Substitutions in a nanobody modelled against a colicin immunity protein

The target is a colicin immunity protein from Neisseriaceae, or possibly one domain of it: MTRTELIRLGERILAAEDDEALLEDLMAQFDRHVPHPEGSSLFFYPAGWNARSGSLADYAPTAEEVVDACLAYRPVCL

The starting nanobody, numbered sequentially along its chain, is: QVQLVESGGGLVQPGGSLRLSCAASGFTLLKHVIAWFRQAPGKEREGVSWLAMIGGPPTYVDSVKDRFTISRHNANNTVYLQMNMLKPEDTAIYYCAAVYIKGFTDDAEDWDYWGQGTQVTVSS

The two are predicted to dock like this:
Amino acid sequence: MTRTELIRLGERILAAEDDEALLEDLMAQFDRHVPHPEGSSLFFYPAGWNARSGSLADYAPTAEEVVDACLAYRPVCL
Amino acid sequence: QVQLVESGGGLVQPGGSLRLSCAASGFTLLKHVIAWFRQAPGKEREGVSWLAMIGGPPTYVDSVKDRFTISRHNANNTVYLQMNMLKPEDTAIYYCAAVYIKGFTDDAEDWDYWGQGTQVTVSS
């Protein structure tokens, strides 16, 4: 899947309304094509986020930003 | 009607285990962060554990880490809290709460939905 196709898929993920089956399917498709272990969850919360680290009010990535972060991921060596 | 319903509380001896459940009706939890809160007699309500239903790892306060496990079952629109190695200081009313993930704050007063609570008593 190309970078452009992943961005379009990410835009669909961000635009998904109350269709949980569609949202889960789109996220699974995205996750199969990126090396980042958190994958499509990065559309909703930042890498390494937890409830103790603070609010999500300022987290509003574009689909392009998430895709680029996912494709740039390199597995941590040792 | 939108509601959260907790169940699974009760009386247990120190060292024992309980599993709490929180079931949502009238809305789906998938786009929400779910938390368990507790309030002991004479104390303020405190957060215990948090889980984003869309994915990712759970979060715990240090006092329950390694003893409590939060898990999600999206197909049943339900969240569980497995409580092991219970101590008398865990005695409290336990509340389930939900907030839309984009509206998440650490301020409990800002959460959208609350259950009525379930009593957990740890006593010999």
């Amino acid at each position: 899947m190309t970078r452009t196709e992943l961005i379009r898929l990410g835009e669909r993920i961000l635009a998904a309304e109350d269709d949980e089956a569609l949202l889960e399917d789109l996220m699974a498709q995205f996750d199969r094509h990126v090396p980042h272990p958190e994958g499509s969850s990065l559309f909703f919360y930042p890498a390494g986020w937890n409830a103790r680290s603070g609010s999500l009010a300022d987290y509003a990535p574009t689909a392009e930003e998430v895709v680029d972060a996912c494709l740039a991921y390199r597995p941590v060596c040792l | 009607q939108v509601q959260l319903v907790e169940s699974g509380g009760g009386l247990v001896q120190p060292g024992g285990s309980l599993r709490l459940s929180c079931a949502a009706s009238g809305f789906t939890l998938l786009k929400h962060v779910i938390a368990w809160f507790r309030q002991a007699p004479g104390k303020e309500r405190e957060g215990v554990s948090w889980l984003a239903m869309i994915g990712g790892p759970p979060t715990y306060v240090d006092s329950v880490k390694d003893r409590f496990t939060i898990s999600r079952h999206n197909a049943n629109n339900t969240v569980y809290l497995q409580m092991n190695m219970l101590k008398p200081e865990d005695t409290a009313i336990y509340y389930c709460a939900a907030v839309y993930i984009k509206g998440f704050t650490d301020d409990a007063e800002d959460w959208d939905y609350w259950g009525q609570g379930t009593q957990v008593t740890v006593s010999s």

Every structure and outcome here is a computed prediction, and none has been confirmed by experiment.

The first variant combines L30A in CDR1 with W50F in CDR2. The starting design has no reliably modelled position on the target, so neither old residue has known partners. The variant ranks lower and is no easier to place. Both substitutions shrink a hydrophobic side chain, but there are no contacts to explain the result.

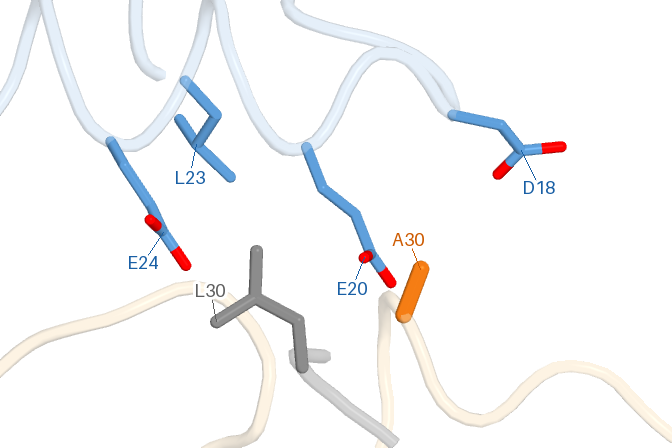
L30A near target D18, E20, L23 and E24, with the old side chain in gray, the new one in orange and the target's residues in blue. These views use one predicted model apiece and draw its polar contacts as dashes; the text goes by what most predictions agree on, which may be fewer bonds.

The next variant pairs L30M with T59L in CDR2, again at positions with no established contacts. It is a poorer predicted binder than the starting design. A flexible methionine and a greasier residue at 59 leave the docking uncertain, and the starting design remains the baseline.

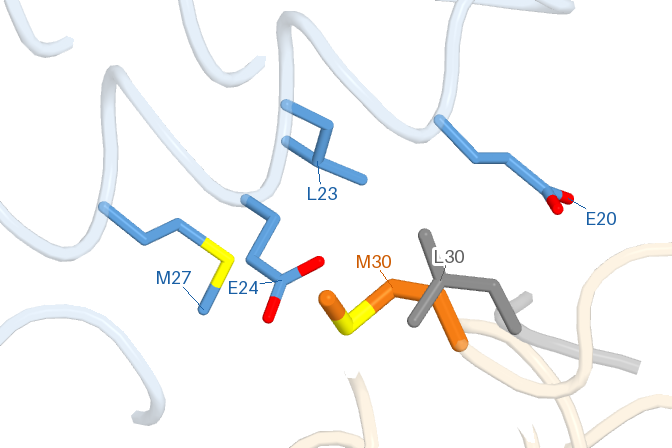
L30M with target E20, L23, E24 and M27.

L29S in CDR1 and G55D in CDR2 put polar side chains in place of a leucine and a glycine, neither with a defined partner. This variant ranks higher and becomes the baseline. The nanobody now takes up a credible position, with the backbone of S29 hydrogen bonding to target E20 and that of D55 to target Y45. Since both bonds use the main chain, the substitutions may act through loop shape, though their contributions cannot be separated.

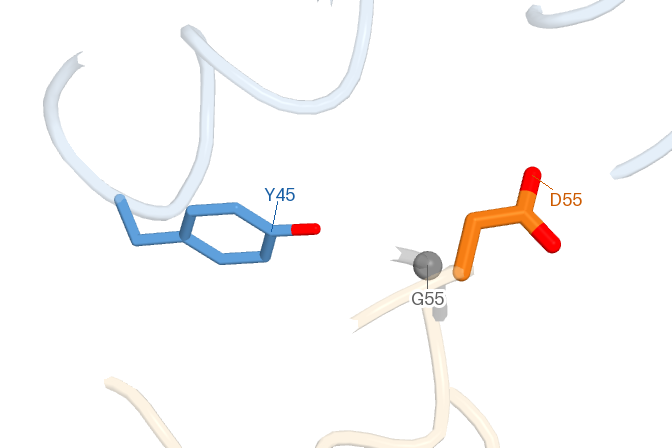
G55D beside target Y45.

T59V is tried with I101E in CDR3. In the baseline, T59 rests against target A51 and R52, while I101 sits among target F44, Y45 and L56. The pair is predicted to destabilize the complex severely, and the defined binding arrangement is lost. Burying a carboxylate among aromatic and aliphatic groups is costly, which makes I101E the likelier cause, although valine also removes the hydroxyl at 59.

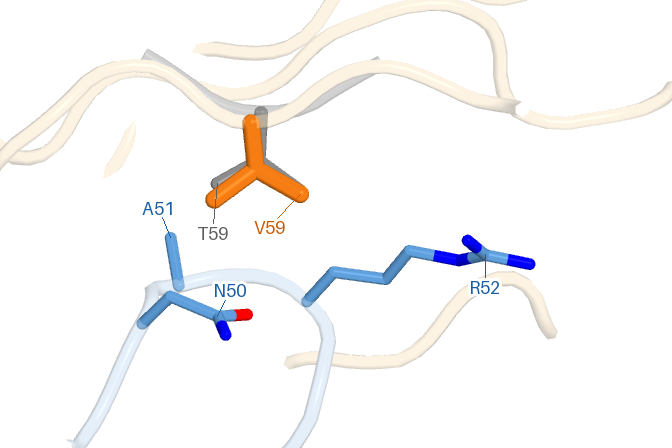
T59V with target N50, A51 and R52.

Next come I54V in CDR2 and F104Y in CDR3. I54 touches target M27 and F44, and its backbone bonds to target Y45. F104 lies against target W49, A51, G54 and L56, with its backbone hydrogen bonded to target S55 and L56. The variant ranks far lower and cannot be placed reliably. Removing one methyl group and adding one hydroxyl are small changes, and the contacts do not explain so large a drop.

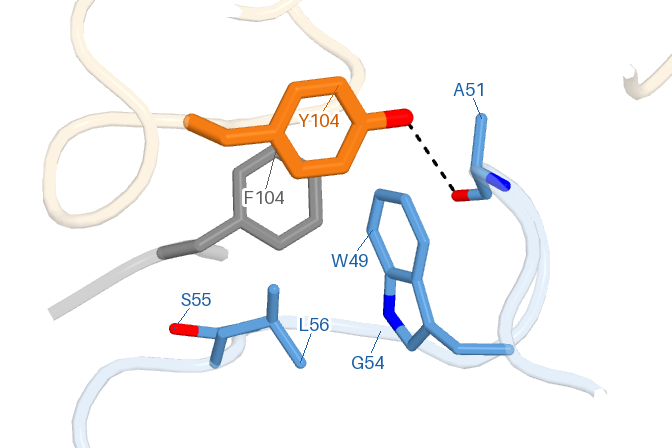
F104Y among target W49, A51, G54, S55 and L56.

Another variant joins L30Q to F104L. L30 leans on target E20 and L23 and makes a backbone bond to E20, while F104 fills the site beside target W49 and L56. These substitutions are expected to hurt badly, and no dependable docking remains. Leucine probably cannot cover the surface that a flat ring does, and glutamine is less hydrophobic than the leucine it replaces. Either could contribute.

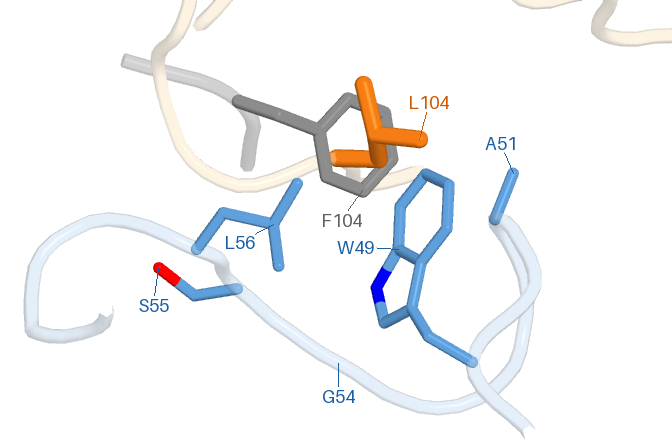
F104L, superimposed on the baseline's pose, with target W49, A51, G54, S55 and L56.

S29D and G56N alter two residues that bond through their backbones, S29 to target E20 and G56, in CDR2, to target Y45. The result is a poorer predicted binder whose position is uncertain. Aspartate may be repelled by the acidic stretch around target E20, and asparagine may restrict a backbone shape that glycine adopts easily.

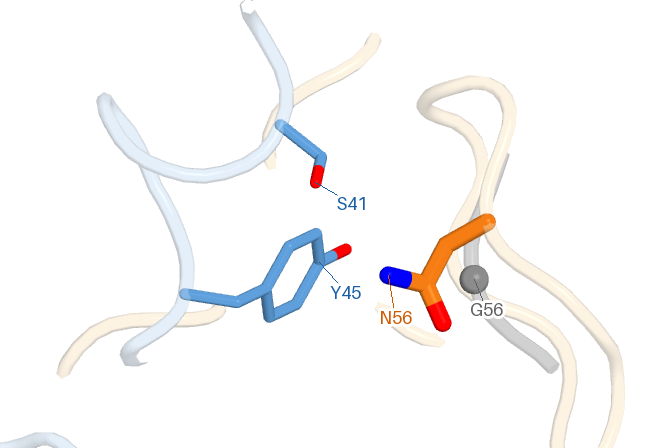
G56N near target S41 and Y45.

K31M in CDR1 is combined with I101K. K31 lies along target L23 and F44 and donates hydrogen bonds to the backbone of target L14 and A16. I101 occupies the patch formed by target F44, Y45 and L56. The variant ranks far below the baseline, with no settled placement. Methionine keeps a long nonpolar chain but cannot donate those bonds. Lysine at 101, like glutamate before it, brings charge to a hydrophobic surface, so both substitutions are plausible causes.

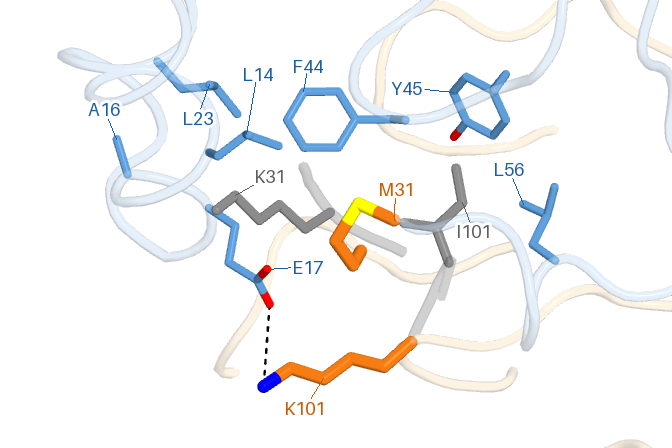
K31M and I101K with target L14, A16, E17, L23, F44, Y45 and L56.

P57L in CDR2 is now paired with F104Y. P57 only grazes target Y45, W49 and N50, and F104 holds its place against target W49, A51, G54 and L56. Together the substitutions are predicted to stabilize the complex, and both are kept. L57 fits snugly against the residues that proline hardly reached. Y104 retains the ring's contacts and adds a hydrogen bond to the backbone of target A51.

Nearby, the side chain of binder D55 bonds to target Y45, and binder T59 gains contact with target N50 and a bond to the backbone of A51. Binder T28 leaves target E20, and I54 loses its backbone bond to target Y45. Fuller packing and the new bonds probably outweigh these losses. F104Y was also part of a variant that ranked far lower, so a pair's result is no verdict on each member.

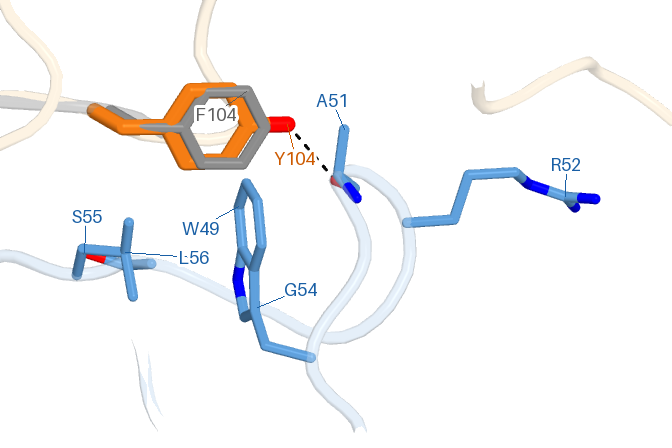
F104Y with target W49, A51, R52, G54, S55 and L56.

Y100H and K102N both fall in CDR3. Y100 has no consistent partner, and K102 just brushes target L14, F43, L56 and A57. This variant is a better predicted binder and takes over as the baseline. H100 forms a hydrogen bond to target E17, while N102 stays in faint contact with target L56 and A57. The new bond is a plausible reason, but removing a charge from beside hydrophobic residues may also help.

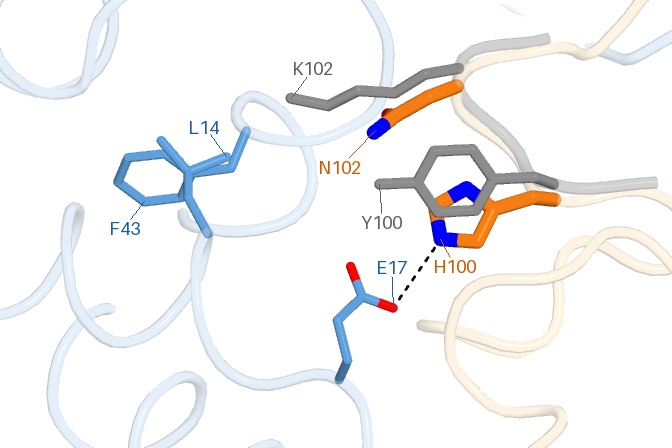
K102N and Y100H near target L14, E17 and F43.

The next variant carries I54V along with V99I and D106L in CDR3. I54 at this stage touches target L23, M27 and F44, whereas V99 and D106 make no lasting contact. The combination ranks higher, and all three substitutions carry forward. L106 now lies against target R52 and G54. V54 keeps target M27 and F44 but no longer reaches L23, I99 stays off the target, and binder S29 loses its backbone bond to target E20. Leucine's added packing is the most visible explanation, though it is not tested alone.

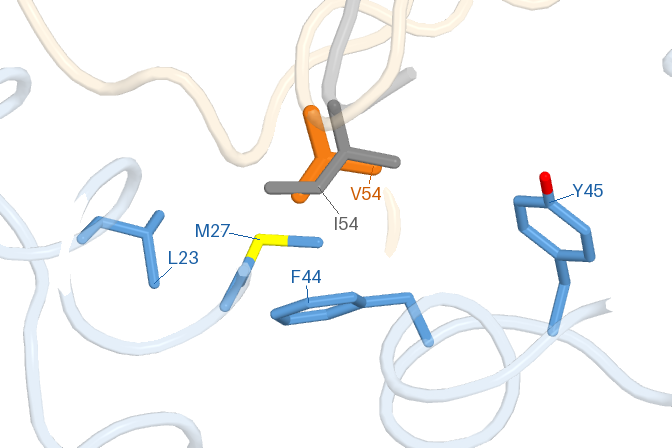
I54V with target L23, M27, F44 and Y45.

V54I restores isoleucine, this time with T59S. V54 contacts target M27 and F44, and T59 sits against target N50, A51 and R52 while bonding to the backbone of A51. The substitutions are expected to hurt. I54 regains target L23, and S59 keeps the hydrogen bond but loses the packing. This suggests that threonine's methyl group is useful, although a cost from the larger residue at 54 cannot be excluded.

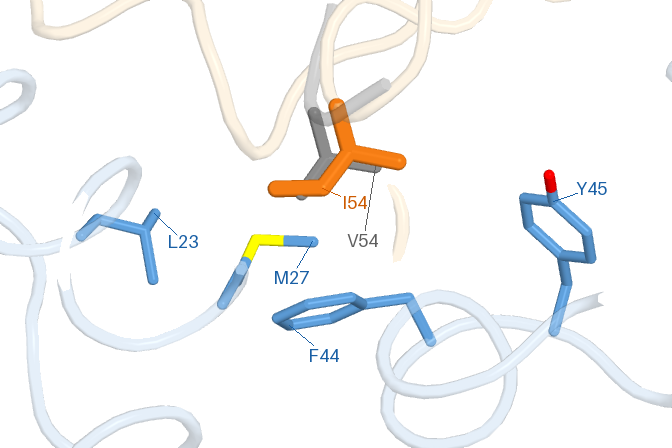
V54I with target L23, M27, F44 and Y45.

S29F is tested with L106A. In this baseline S29 hydrogen bonds to both the side chain and the backbone of target E17, and L106 covers target R52 and G54. The variant ranks lower. Neither new residue keeps a steady hold on the target, since phenylalanine lacks a hydroxyl and alanine is probably too short. Binder L30 also shifts from target E24 toward E17 and D18, V54 loses target M27, and H100 loses its bond to target E17. The cost thus seems to spread beyond the substituted positions.

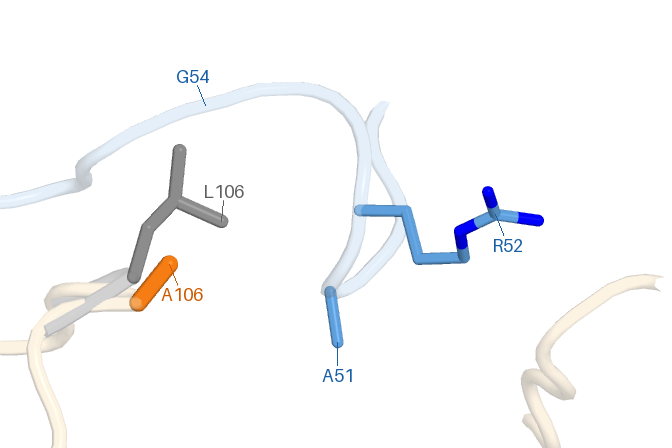
L106A near target A51, R52 and G54.

T59A and I101K are combined next. T59 supplies packing and a hydrogen bond around target A51, and I101 nestles against target F44 and L56. This is a much poorer predicted binder, with no trustworthy placement. Every variant with a charge at 101 has fallen sharply, which points to a need for a nonpolar residue there. Each also carried another substitution, however, and here alanine removes both the hydroxyl and the methyl branch at 59.

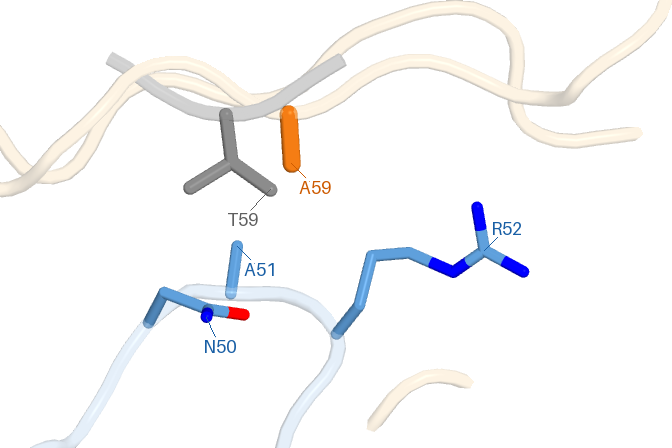
T59A with target N50, A51 and R52.

S29D, D55S and T59P replace three hydrogen bonding residues. S29 engages target E17, D55 bonds to and rests on target Y45, and T59 meets target N50, A51 and R52. The set is predicted to destabilize the complex greatly, and the docking becomes undefined. Aspartate at 29 would face an acidic partner, serine at 55 may fall short of the tyrosine, and proline lacks a hydroxyl and constrains the backbone. Their separate effects are unknown.

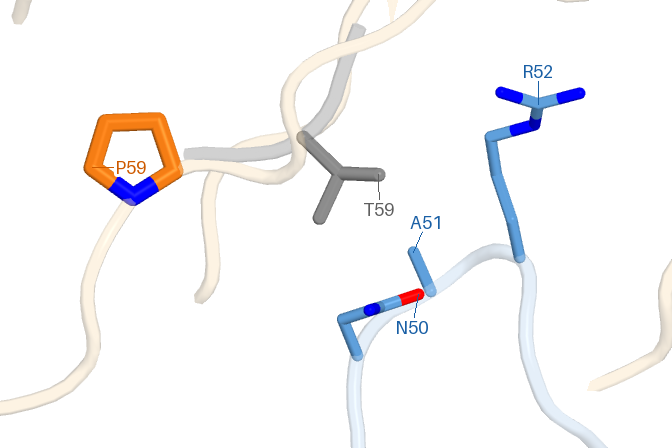
T59P, overlaid on the baseline's pose, with target N50, A51 and R52.

L30R is paired with A52V in CDR2. L30 lies against E20, L23 and E24 on a target helix, while binder A52 has no regular contact. The substitutions are expected to help, and both are retained. R30 still rests on target E20 and L23 and adds salt bridges to E20 and E24, and V52 reaches target W49. Binder T28 gains contact with target D18 and E20, and S29 recovers its backbone bond to E20. In exchange, binder R72 gives up a salt bridge to target E20, and T59 loses target N50 and its bond to A51. Arginine probably suits a leucine flanked by glutamates because it offers a nonpolar stem and a positive tip, though valine may share the credit.

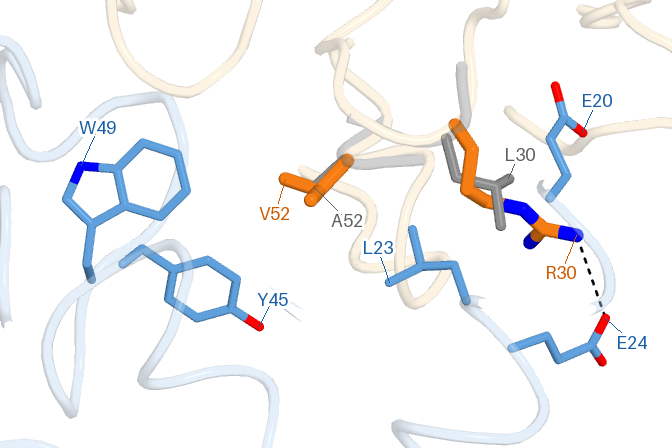
L30R and A52V with target E20, L23, E24, Y45 and W49.

This last variant is the best overall, ranking far above the starting design and having a confidently predicted interface. It carries L29S, L30R, A52V, I54V, G55D, P57L, V99I, Y100H, K102N, F104Y and D106L.

Its sequence is: QVQLVESGGGLVQPGGSLRLSCAASGFTSRKHVIAWFRQAPGKEREGVSWLVMVDGLPTYVDSVKDRFTISRHNANNTVYLQMNMLKPEDTAIYYCAAIHINGYTLDAEDWDYWGQGTQVTVSS

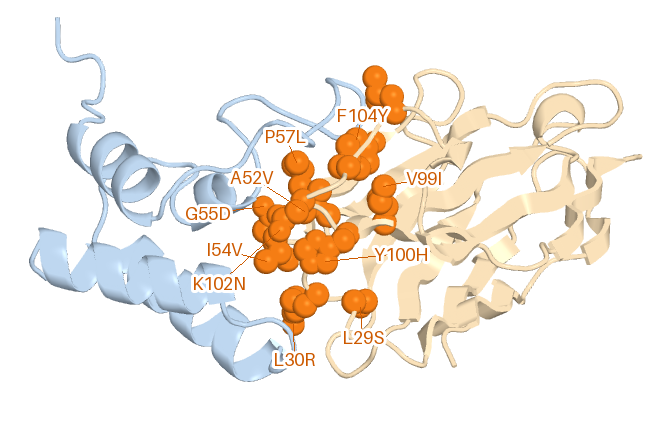
The whole final complex, with the target in pale blue, the nanobody in pale orange and the side chains that differ from the start as orange spheres.

The predictions favor positive and hydrogen bonding side chains along the target's acidic stretch from E17 to E24. Binder R30 pairs with target E20 and E24, K31 with target E17 and the backbone of I13, L14 and A16, and H100 with target E17, while position 29 suits a small, neutral serine. On the hydrophobic surface, they favor aliphatic residues: binder V54 on target L23, M27 and F44, I101 on target F44 and L56, and L57 and V52 against target W49. Binder D55 supplies a hydrogen bond to target Y45.

The target loop from W49 to L56 is best matched by an aromatic ring at binder 104, with tyrosine adding a bond to target A51. Binder W50, T59 and L106 pack around target R52, which also meets the backbone of framework Y60 and forms a salt bridge with framework D62. Because substitutions were always tested in groups, the cautions remain inferences. The predictions favor avoiding charge at binder 101, acidic or bulky residues at 29, loss of the lysine at 31, the glycine at 56 or the ring at 104, and smaller side chains at 59 and 106.